# Substitutions in a minibinder against a Fructilactobacillus sigma-70 region 2 protein

A phenylalanine projects from a helix of the target, an RNA polymerase sigma-70 region 2 domain-containing protein from Fructilactobacillus, into a site that also holds leucines and aspartates. Variants of a 64-residue minibinder were compared at this site. Nothing was measured in the laboratory: all structures were predicted, and each outcome was judged from the computed interface.

Target sequence: MQEIENSSDAFQFMLKGDHEVVVYGVLKSLNIRPFHDNYQDLVQDGRLAFVAAYDKYPHERENQKKMLNYIYQSVRWQILDGLRQTNRISAKNAGWGG

Starting binder sequence: MSLKVKRFLYAMIVDRVKSMLKNGYENASKEEIEDFLRKKYGKDPKNKEVLERAIKKAVEVVLN

The two are predicted to dock like this:
């Protein structure tokens, strides 16, 4: 059944059954707490990363544990990548590991 | 159902544009804000058209 017009399958999966907890779990694992100034931006970044990972998942979605683990890792990577892009001023001060 | 998801997505992007204006994008053009959002959100080809429409609408509404 097609789902190009129904691109909302990924959003529905994320919001249904509390699967959005993966986004909050990623942020917690990165020590990003709700009192951060950019917390809601990062939640939204995570939501879109979740949806993209769901749509990109290269296997049958019957094994939801496997799919959710893939999604978790993809969301984590995208949040970290976004932080590097967004925090250029702070990164300049840190000098980083090069 | 699809309409509810579109409204959720639009509201989320509106909030993001407002946050961008407060966090380093206060002098950015519409095009710069759209390009940032496309790069960040446009990684999902299944939702690319819906996201593009929501981005354009949100940026137009917030910046006008």
């Amino acid at each position: 059944m097609q789902e190009i017009e129904n691109s909302s399958d990924a959003f529905q999966f994320m919001l249904k059954g509390d699967h959005e907890v993966v986004v909050y779990g990623v942020l917690k694992s990165l020590n990003i707490r709700p009192f951060h100034d950019n917390y809601q931006d990062l939640v939204q970044d995570g939501r879109l990363a979740f949806v993209a990972a769901y749509d990109k998942y290269p296997h049958e979605r019957e094994n939801q544990k496997k799919m959710l683990n893939y999604i978790y890792q993809s969301v984590r990577w995208q949040i970290l990548d976004g932080l590097r892009q967004t925090n250029r001023i702070s990164a300049k001060n840190a000098g980083w590991g090069g | 159902m699809s309409l509810k998801v579109k409204r959720f997505l639009y509201a989320m992007i509106v909030d993001r544009v407002k946050s961008m204006l407060k966090n380093g994008y206060e002098n950015a053009s519409k095009e710069e804000i759209e390009d940032f959002l496309r790069k960040k959100y446009g990684k999902d080809p299944k939702n690319k058209e819906v996201l593009e429409r929501a981005i354009k609408k949100a940026v137009e509404v917030v910046l006008n």

In the starting model, that phenylalanine, Phe11, met binder Val5, Phe8, Leu9 and Asn47. The binder's first helix extended to target Asp41 and Asp45, while its second lay along target Asp45, Leu48, Ala52 and Asp55. Each design was made from the running best, initially this sequence.

## Tyr41→Phe

Tyr41→Phe, in the binder's second helix, gave a large predicted gain and became the running best. Both rings rested against target Leu48, but the pose shifted. Binder Ser2 and Arg16 gained hydrogen bonds to target Gln12 and Gln44, respectively, while binder Asp44 lost its packing against target Ala52 and Asp55, as did binder Lys46 against Asp55. Removing the hydroxyl probably suited the nonpolar leucine and let the helices settle differently.

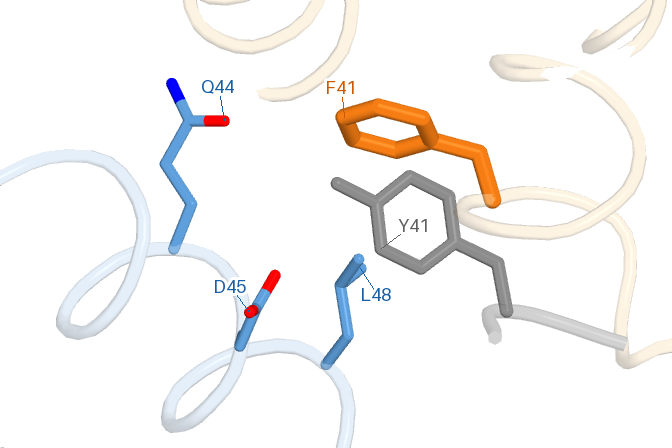
Tyr41→Phe near target Gln44, Asp45 and Leu48, with the old side chain gray, the new one orange and target residues blue. Here and below, any dashes link polar atoms that lie close in one sampled model; some don't hold up in repeat predictions, and the text doesn't count them.

## Val5→Glu and Arg16→Phe

With Val5→Glu and Arg16→Phe in the first helix, the design scored far below the running best. Val5 had touched target Phe11 and Gln12, and Arg16 had formed salt bridges with target Asp41 and Asp45 besides its bond to Gln44. The variant could not be placed reliably. A new charge beside an aromatic ring, a missing charge beside the aspartates, or both may have been responsible.

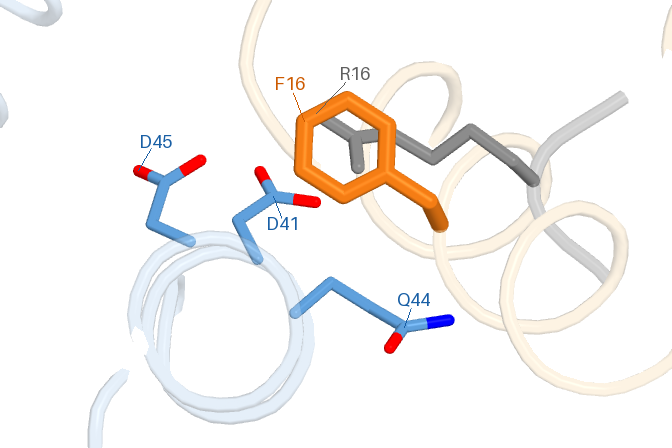
Arg16→Phe with target Asp41, Gln44 and Asp45.

## Phe8→Gly

Predicted affinity decreased sharply with Phe8→Gly in the first helix. The ring had lain against target Phe11, Met14, Leu15 and Arg47, and without it no dependable binding mode emerged. Glycine offers no side chain to cover this largely nonpolar patch and may also have loosened the helix.

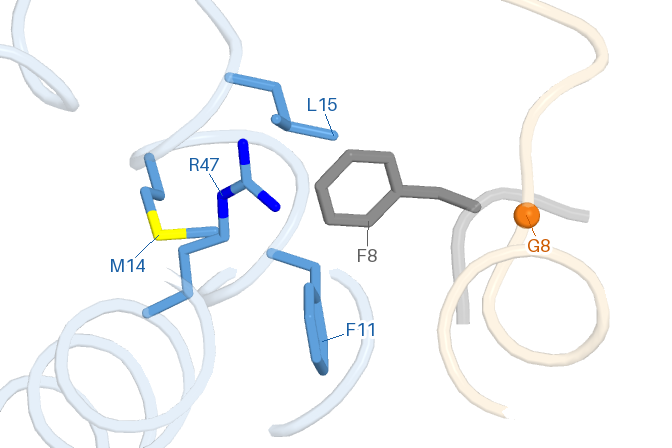
Phe8→Gly laid onto the earlier design's pose, with target Phe11, Met14, Leu15 and Arg47.

## Asp44→Val and Pro45→Val

Asp44→Val and Pro45→Val, where the second helix gives way to a loop, improved predicted binding, and both were carried forward. Asp44 had hydrogen-bonded to target Ser7 but sat near the like charge of target Asp55, and Pro45 had made no consistent contact. Val44 now nestled against target Phe11, Leu48 and Val51, with Val45 also reaching Phe11. Added nonpolar contact and relief of repulsion plausibly outweighed the lost hydrogen bond, although neither substitution was tested alone.

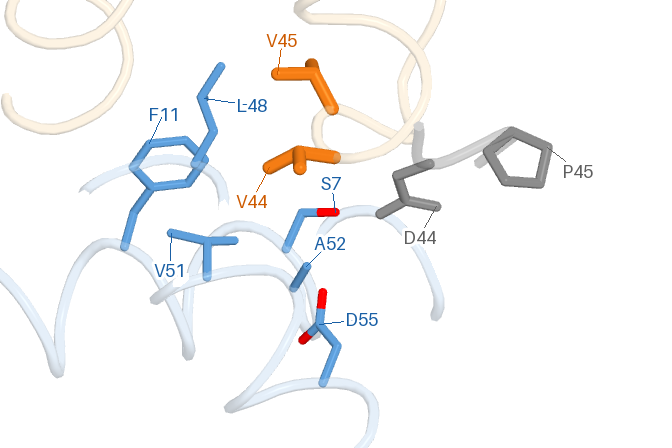
Asp44→Val and Pro45→Val with target Ser7, Phe11, Leu48, Val51, Ala52 and Asp55.

## Phe41→Ile and Asn47→Ile

Combining Phe41→Ile in the second helix with Asn47→Ile in the loop produced a predicted loss. Each position kept its target partner, Leu48 and Ile4 respectively, but binder Lys40 no longer leaned on Leu48, and Val44 left target Phe11. Isoleucine may have supported its neighbors less well than the ring did, though the loop substitution could equally have contributed.

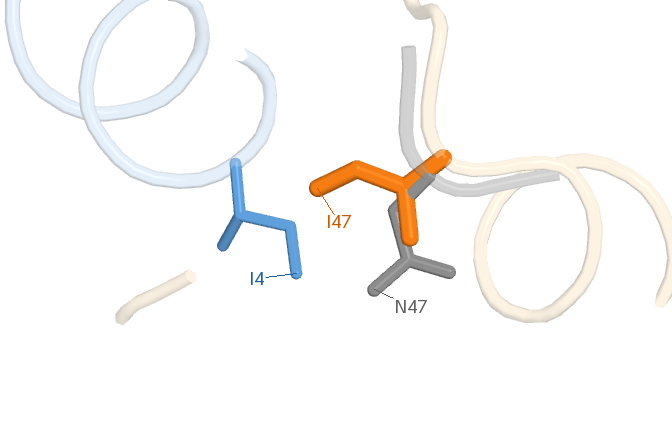
Asn47→Ile beside target Ile4.

## Ser19→Asn and Phe41→Ser

Predicted binding was greatly reduced by Ser19→Asn in the first helix together with Phe41→Ser in the second. Asn19 preserved the hydrogen bond to target Asp41, whereas Ser41 hardly reached target Leu48. Binder Arg16 also lost its salt bridge to Asp41, and Lys40 and Val44 lost contact with target Leu48 and Phe11, respectively. The missing ring seemed the likelier cause, but its effect was not isolated.

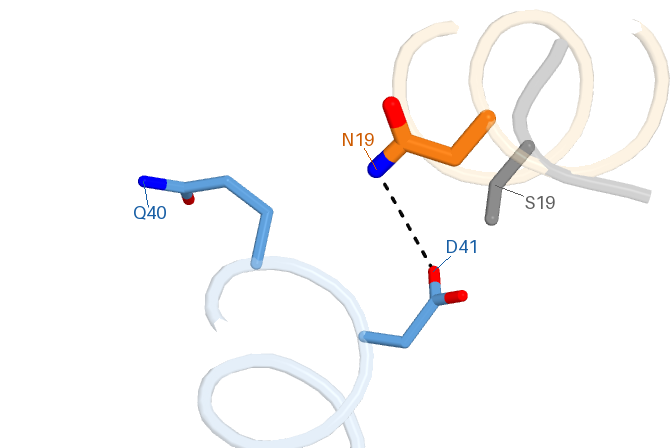
Ser19→Asn with target Gln40 and Asp41.

## Ser2→Leu

Ser2→Leu, in the binder's N-terminal loop, left predicted binding essentially unchanged and was not kept. A hydrogen bond to target Gln12 gave way to nonpolar contact with target Ile4. Binder Val44 gained target Ala52, while Met1 left target Ser8. These exchanges appeared to cancel.

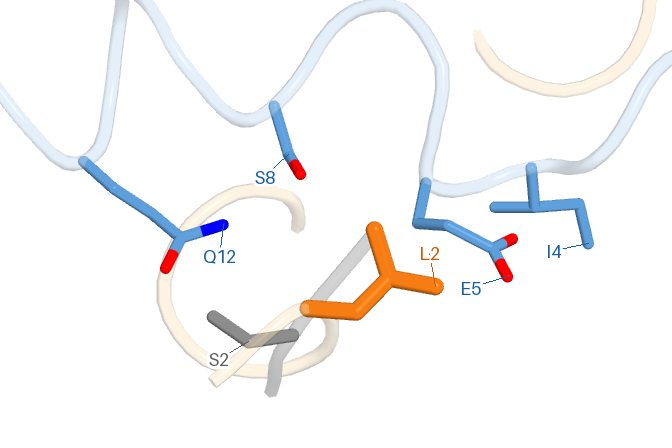
Ser2→Leu with target Ile4, Glu5, Ser8 and Gln12.

## Lys40→Asn

A large predicted loss followed Lys40→Asn in the second helix. Lysine had paired its charge with target Asp45 and laid its chain against target Leu48, whereas asparagine only grazed the leucine. Binder Phe8 and Arg16 also lost packing against target Phe11 and Asp41, respectively, although Val44 gained target Ala52. The position seemed to benefit from both length and positive charge, neither of which asparagine supplies.

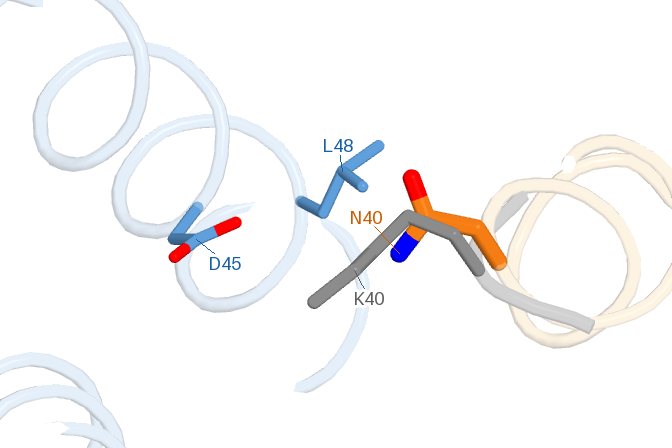
Lys40→Asn with target Asp45 and Leu48.

## Phe8→Lys

The Phe8→Lys design scored far below the running best. Lysine retained contact with target Leu15 and Arg47 and formed a salt bridge with target Glu20, but it gave up Phe11 and Met14 and brought a positive charge close to Arg47. Binder Lys4 gained contact with Leu15, while Val45 left Phe11. The new ion pair apparently could not make up for the ring's broad nonpolar surface.

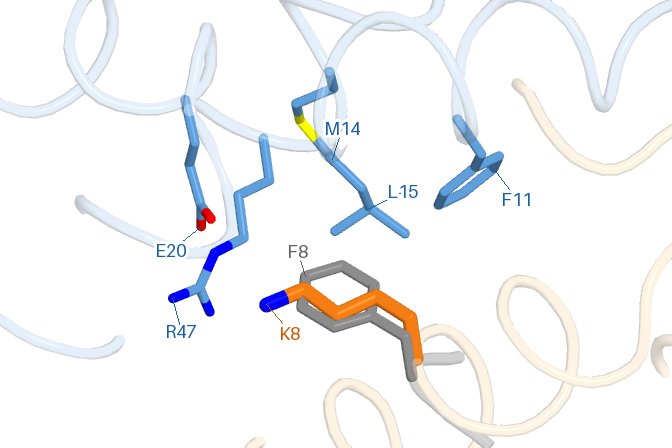
Phe8→Lys with target Phe11, Met14, Leu15, Glu20 and Arg47.

## Lys46→Asn

With Lys46→Asn in the loop after the second helix, predicted affinity stayed about level, so lysine was retained. The backbone hydrogen bond to target Ser7 faded to a marginal contact, and binder Val44 gained target Ala52. Neither that bond nor the positive charge seemed essential.

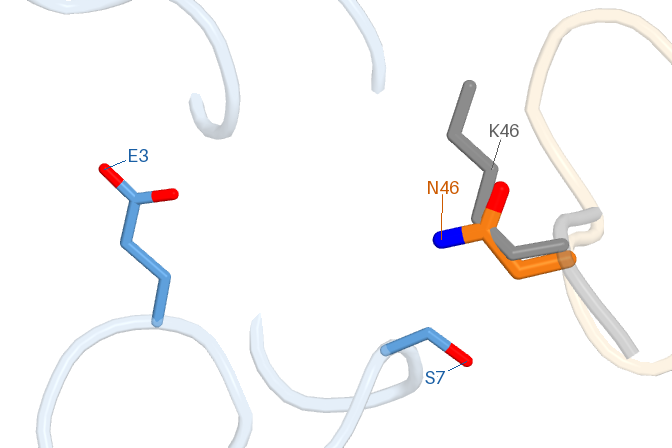
Lys46→Asn with target Glu3 and Ser7.

## Phe8→His

Phe8→His strongly reduced predicted binding. Histidine still met target Phe11 and Leu15 but no longer Met14 or Arg47. Binder Val45 slipped off Phe11 as Val44 picked up target Ala52. Aromatic character alone was apparently insufficient, since the smaller, more polar ring covered only part of the patch.

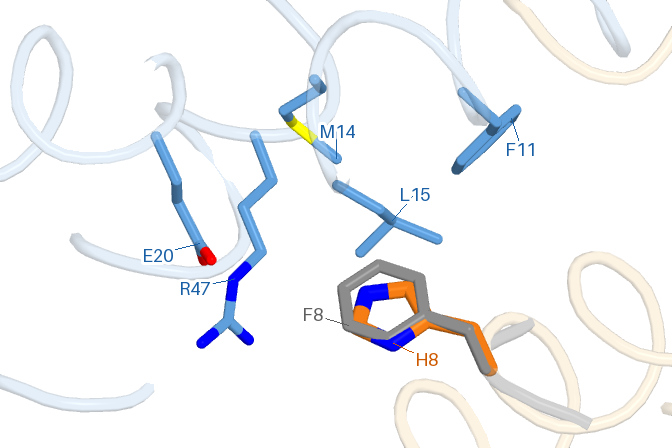
Phe8→His with target Phe11, Met14, Leu15, Glu20 and Arg47.

## Phe8→Ser

Predicted affinity decreased steeply with Phe8→Ser. Serine hydrogen-bonded to target Arg47 but made none of the ring's packing contacts, and binder Val44 and Val45 changed contacts as they had with histidine. Together with glycine, lysine and histidine, this result suggested that the position depended on hydrophobic bulk, for which a polar interaction was a poor exchange.

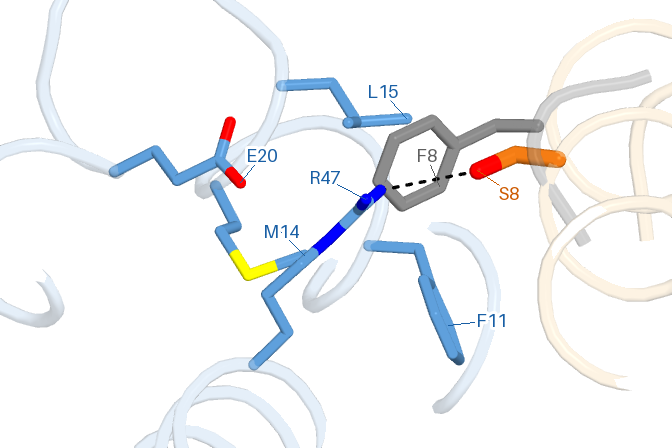
Phe8→Ser with target Phe11, Met14, Leu15, Glu20 and Arg47.

## Lys46→Ile

The loop substitution Lys46→Ile scored below the running best. Contact with target Ile4 replaced the backbone hydrogen bond to Ser7, but binder Val44 lost target Leu48 and Val51, and Ser2 lost its bond to target Gln12. Because asparagine had been tolerated here, the cost probably came from isoleucine disturbing nearby packing more than from removal of the charge.

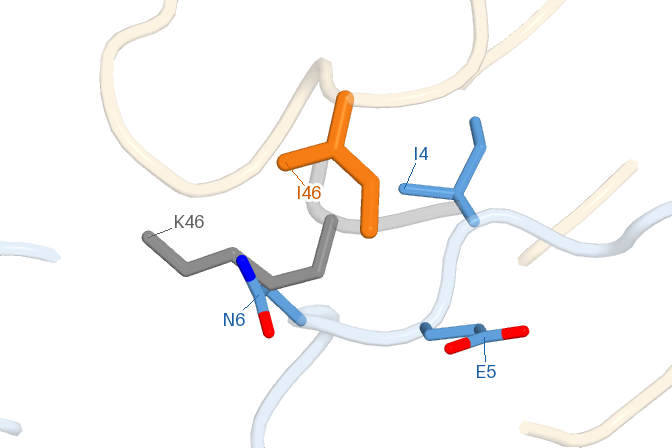
Lys46→Ile with the old binder laid onto the new pose, showing target Ile4, Glu5 and Asn6.

## Met1→Trp

At the binder's N-terminus, Met1→Trp brought a predicted loss. Methionine had touched only target Ser8, whereas tryptophan spread over Ser7, Ser8 and Phe11. The neighboring binder Ser2, however, lost its hydrogen bond to target Gln12. That bond had also disappeared with Ser2→Leu at no net cost, so the contacts did not fully explain the outcome.

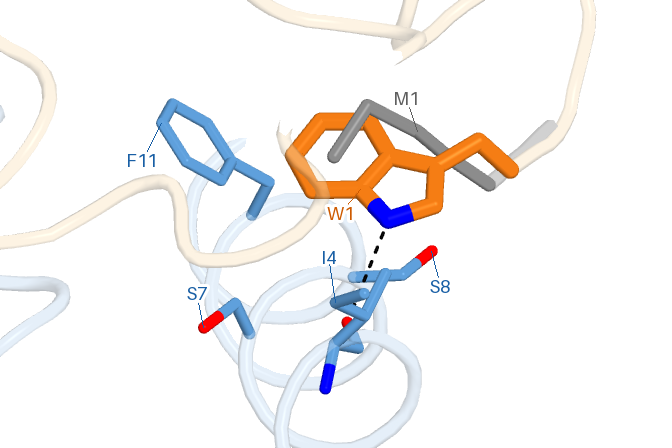
Met1→Trp with target Ile4, Ser7, Ser8 and Phe11.

## Asp15→Glu and Lys39→Arg

Predicted binding was about unchanged by Asp15→Glu in the first helix and Lys39→Arg in the second, and neither was carried forward. Either acid at position 15 merely brushed target Gln44, and neither base at position 39 had a lasting target partner. Charge-preserving substitutions at the margin presumably left the interface much as it was.

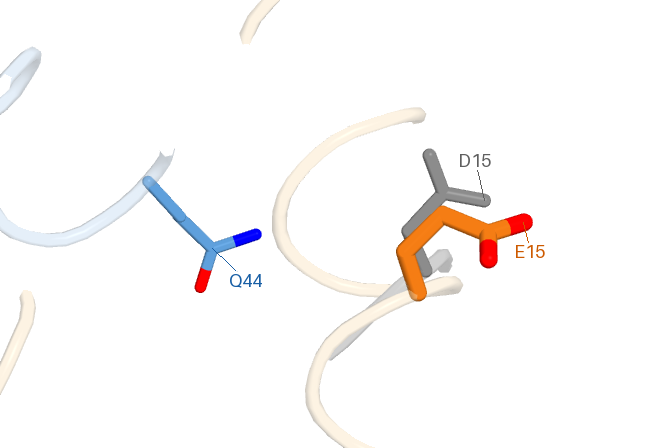
Asp15→Glu beside target Gln44.

## Ser19→Pro and Val45→Ala

Ser19→Pro in the first helix, paired with Val45→Ala in the loop, caused a large predicted loss. Ser19 had hydrogen-bonded to target Asp41 and Val45 had touched target Phe11, but the variant's placement was too uncertain to assign contacts. Proline lacks both the hydroxyl and the backbone amide hydrogen and may have distorted the helix, while alanine offers less nonpolar surface than valine. Their effects could not be separated.

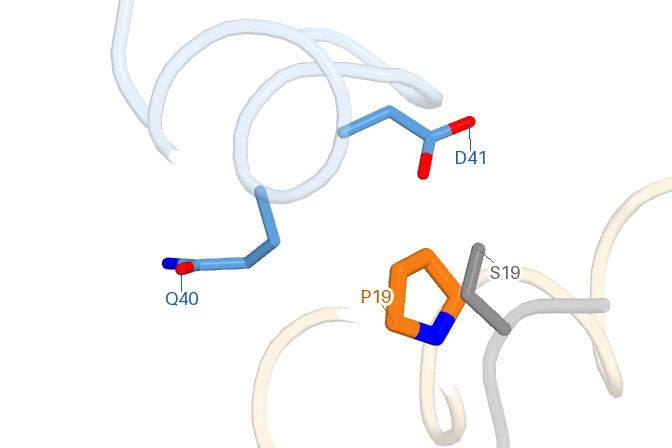
Ser19→Pro with target Gln40 and Asp41.

## Arg16→Tyr

The design carrying Arg16→Tyr in the first helix scored far below the running best. Arginine had formed salt bridges with target Asp41 and Asp45 and hydrogen bonds with Gln44 and the Asp41 backbone. With tyrosine, the prediction yielded no trustworthy arrangement of the complex. A neutral ring probably could not replace this charged network, consistent with the earlier design containing Arg16→Phe.

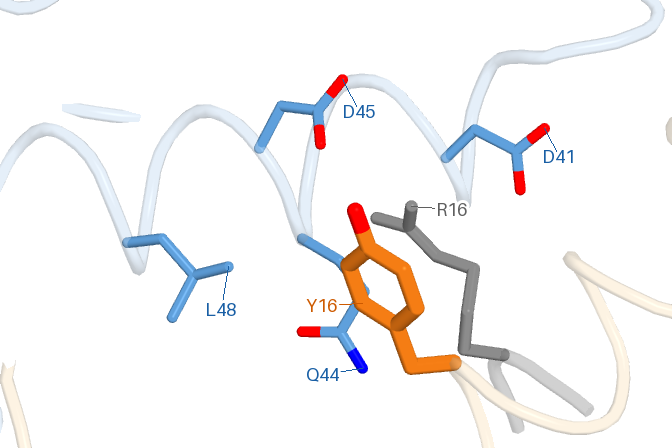
Arg16→Tyr with target Asp41, Gln44, Asp45 and Leu48.

## Tyr41→Phe, Asp44→Val and Pro45→Val together

The best design overall carried Tyr41→Phe, Asp44→Val and Pro45→Val. It scored far above the start, and its interface was predicted with confidence.

Final binder sequence: MSLKVKRFLYAMIVDRVKSMLKNGYENASKEEIEDFLRKKFGKVVKNKEVLERAIKKAVEVVLN

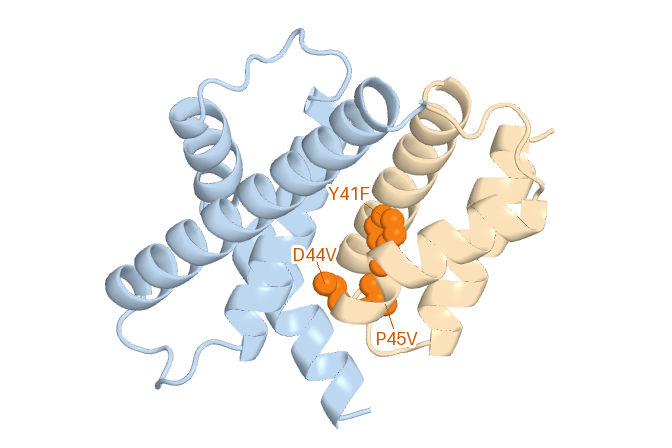
The final complex, with the target pale blue, the binder pale orange and the side chains that differ from the start as orange spheres.

The predictions favored a binder that covered the target's nonpolar surface with hydrophobic side chains. Phenylalanine was preferred at binder position 8, across target Phe11, Met14, Leu15 and Arg47, and at position 41, against target Leu48. Valines at positions 44 and 45, as a pair, extended this cover around target Phe11 and Val51, with binder Val5 also meeting Phe11.

Opposite target Asp41 and Asp45, the predictions favored long, positively charged side chains, namely binder Arg16 and Lys40. Binder Ser19 added a hydrogen bond there, although its own contribution was never isolated.

Binder positions 2, 15, 39 and 46 tolerated at least some change. The predictions argued against small or polar residues at position 8, neutral replacements at 16 or 40, tryptophan at 1 and isoleucine at 46. Less certainly, because they came in pairs, they also disfavored glutamate at 5, proline at 19 and loss of the ring at 41. New contacts at the rim brought no predicted benefit when the central packing or charge pairing was weakened.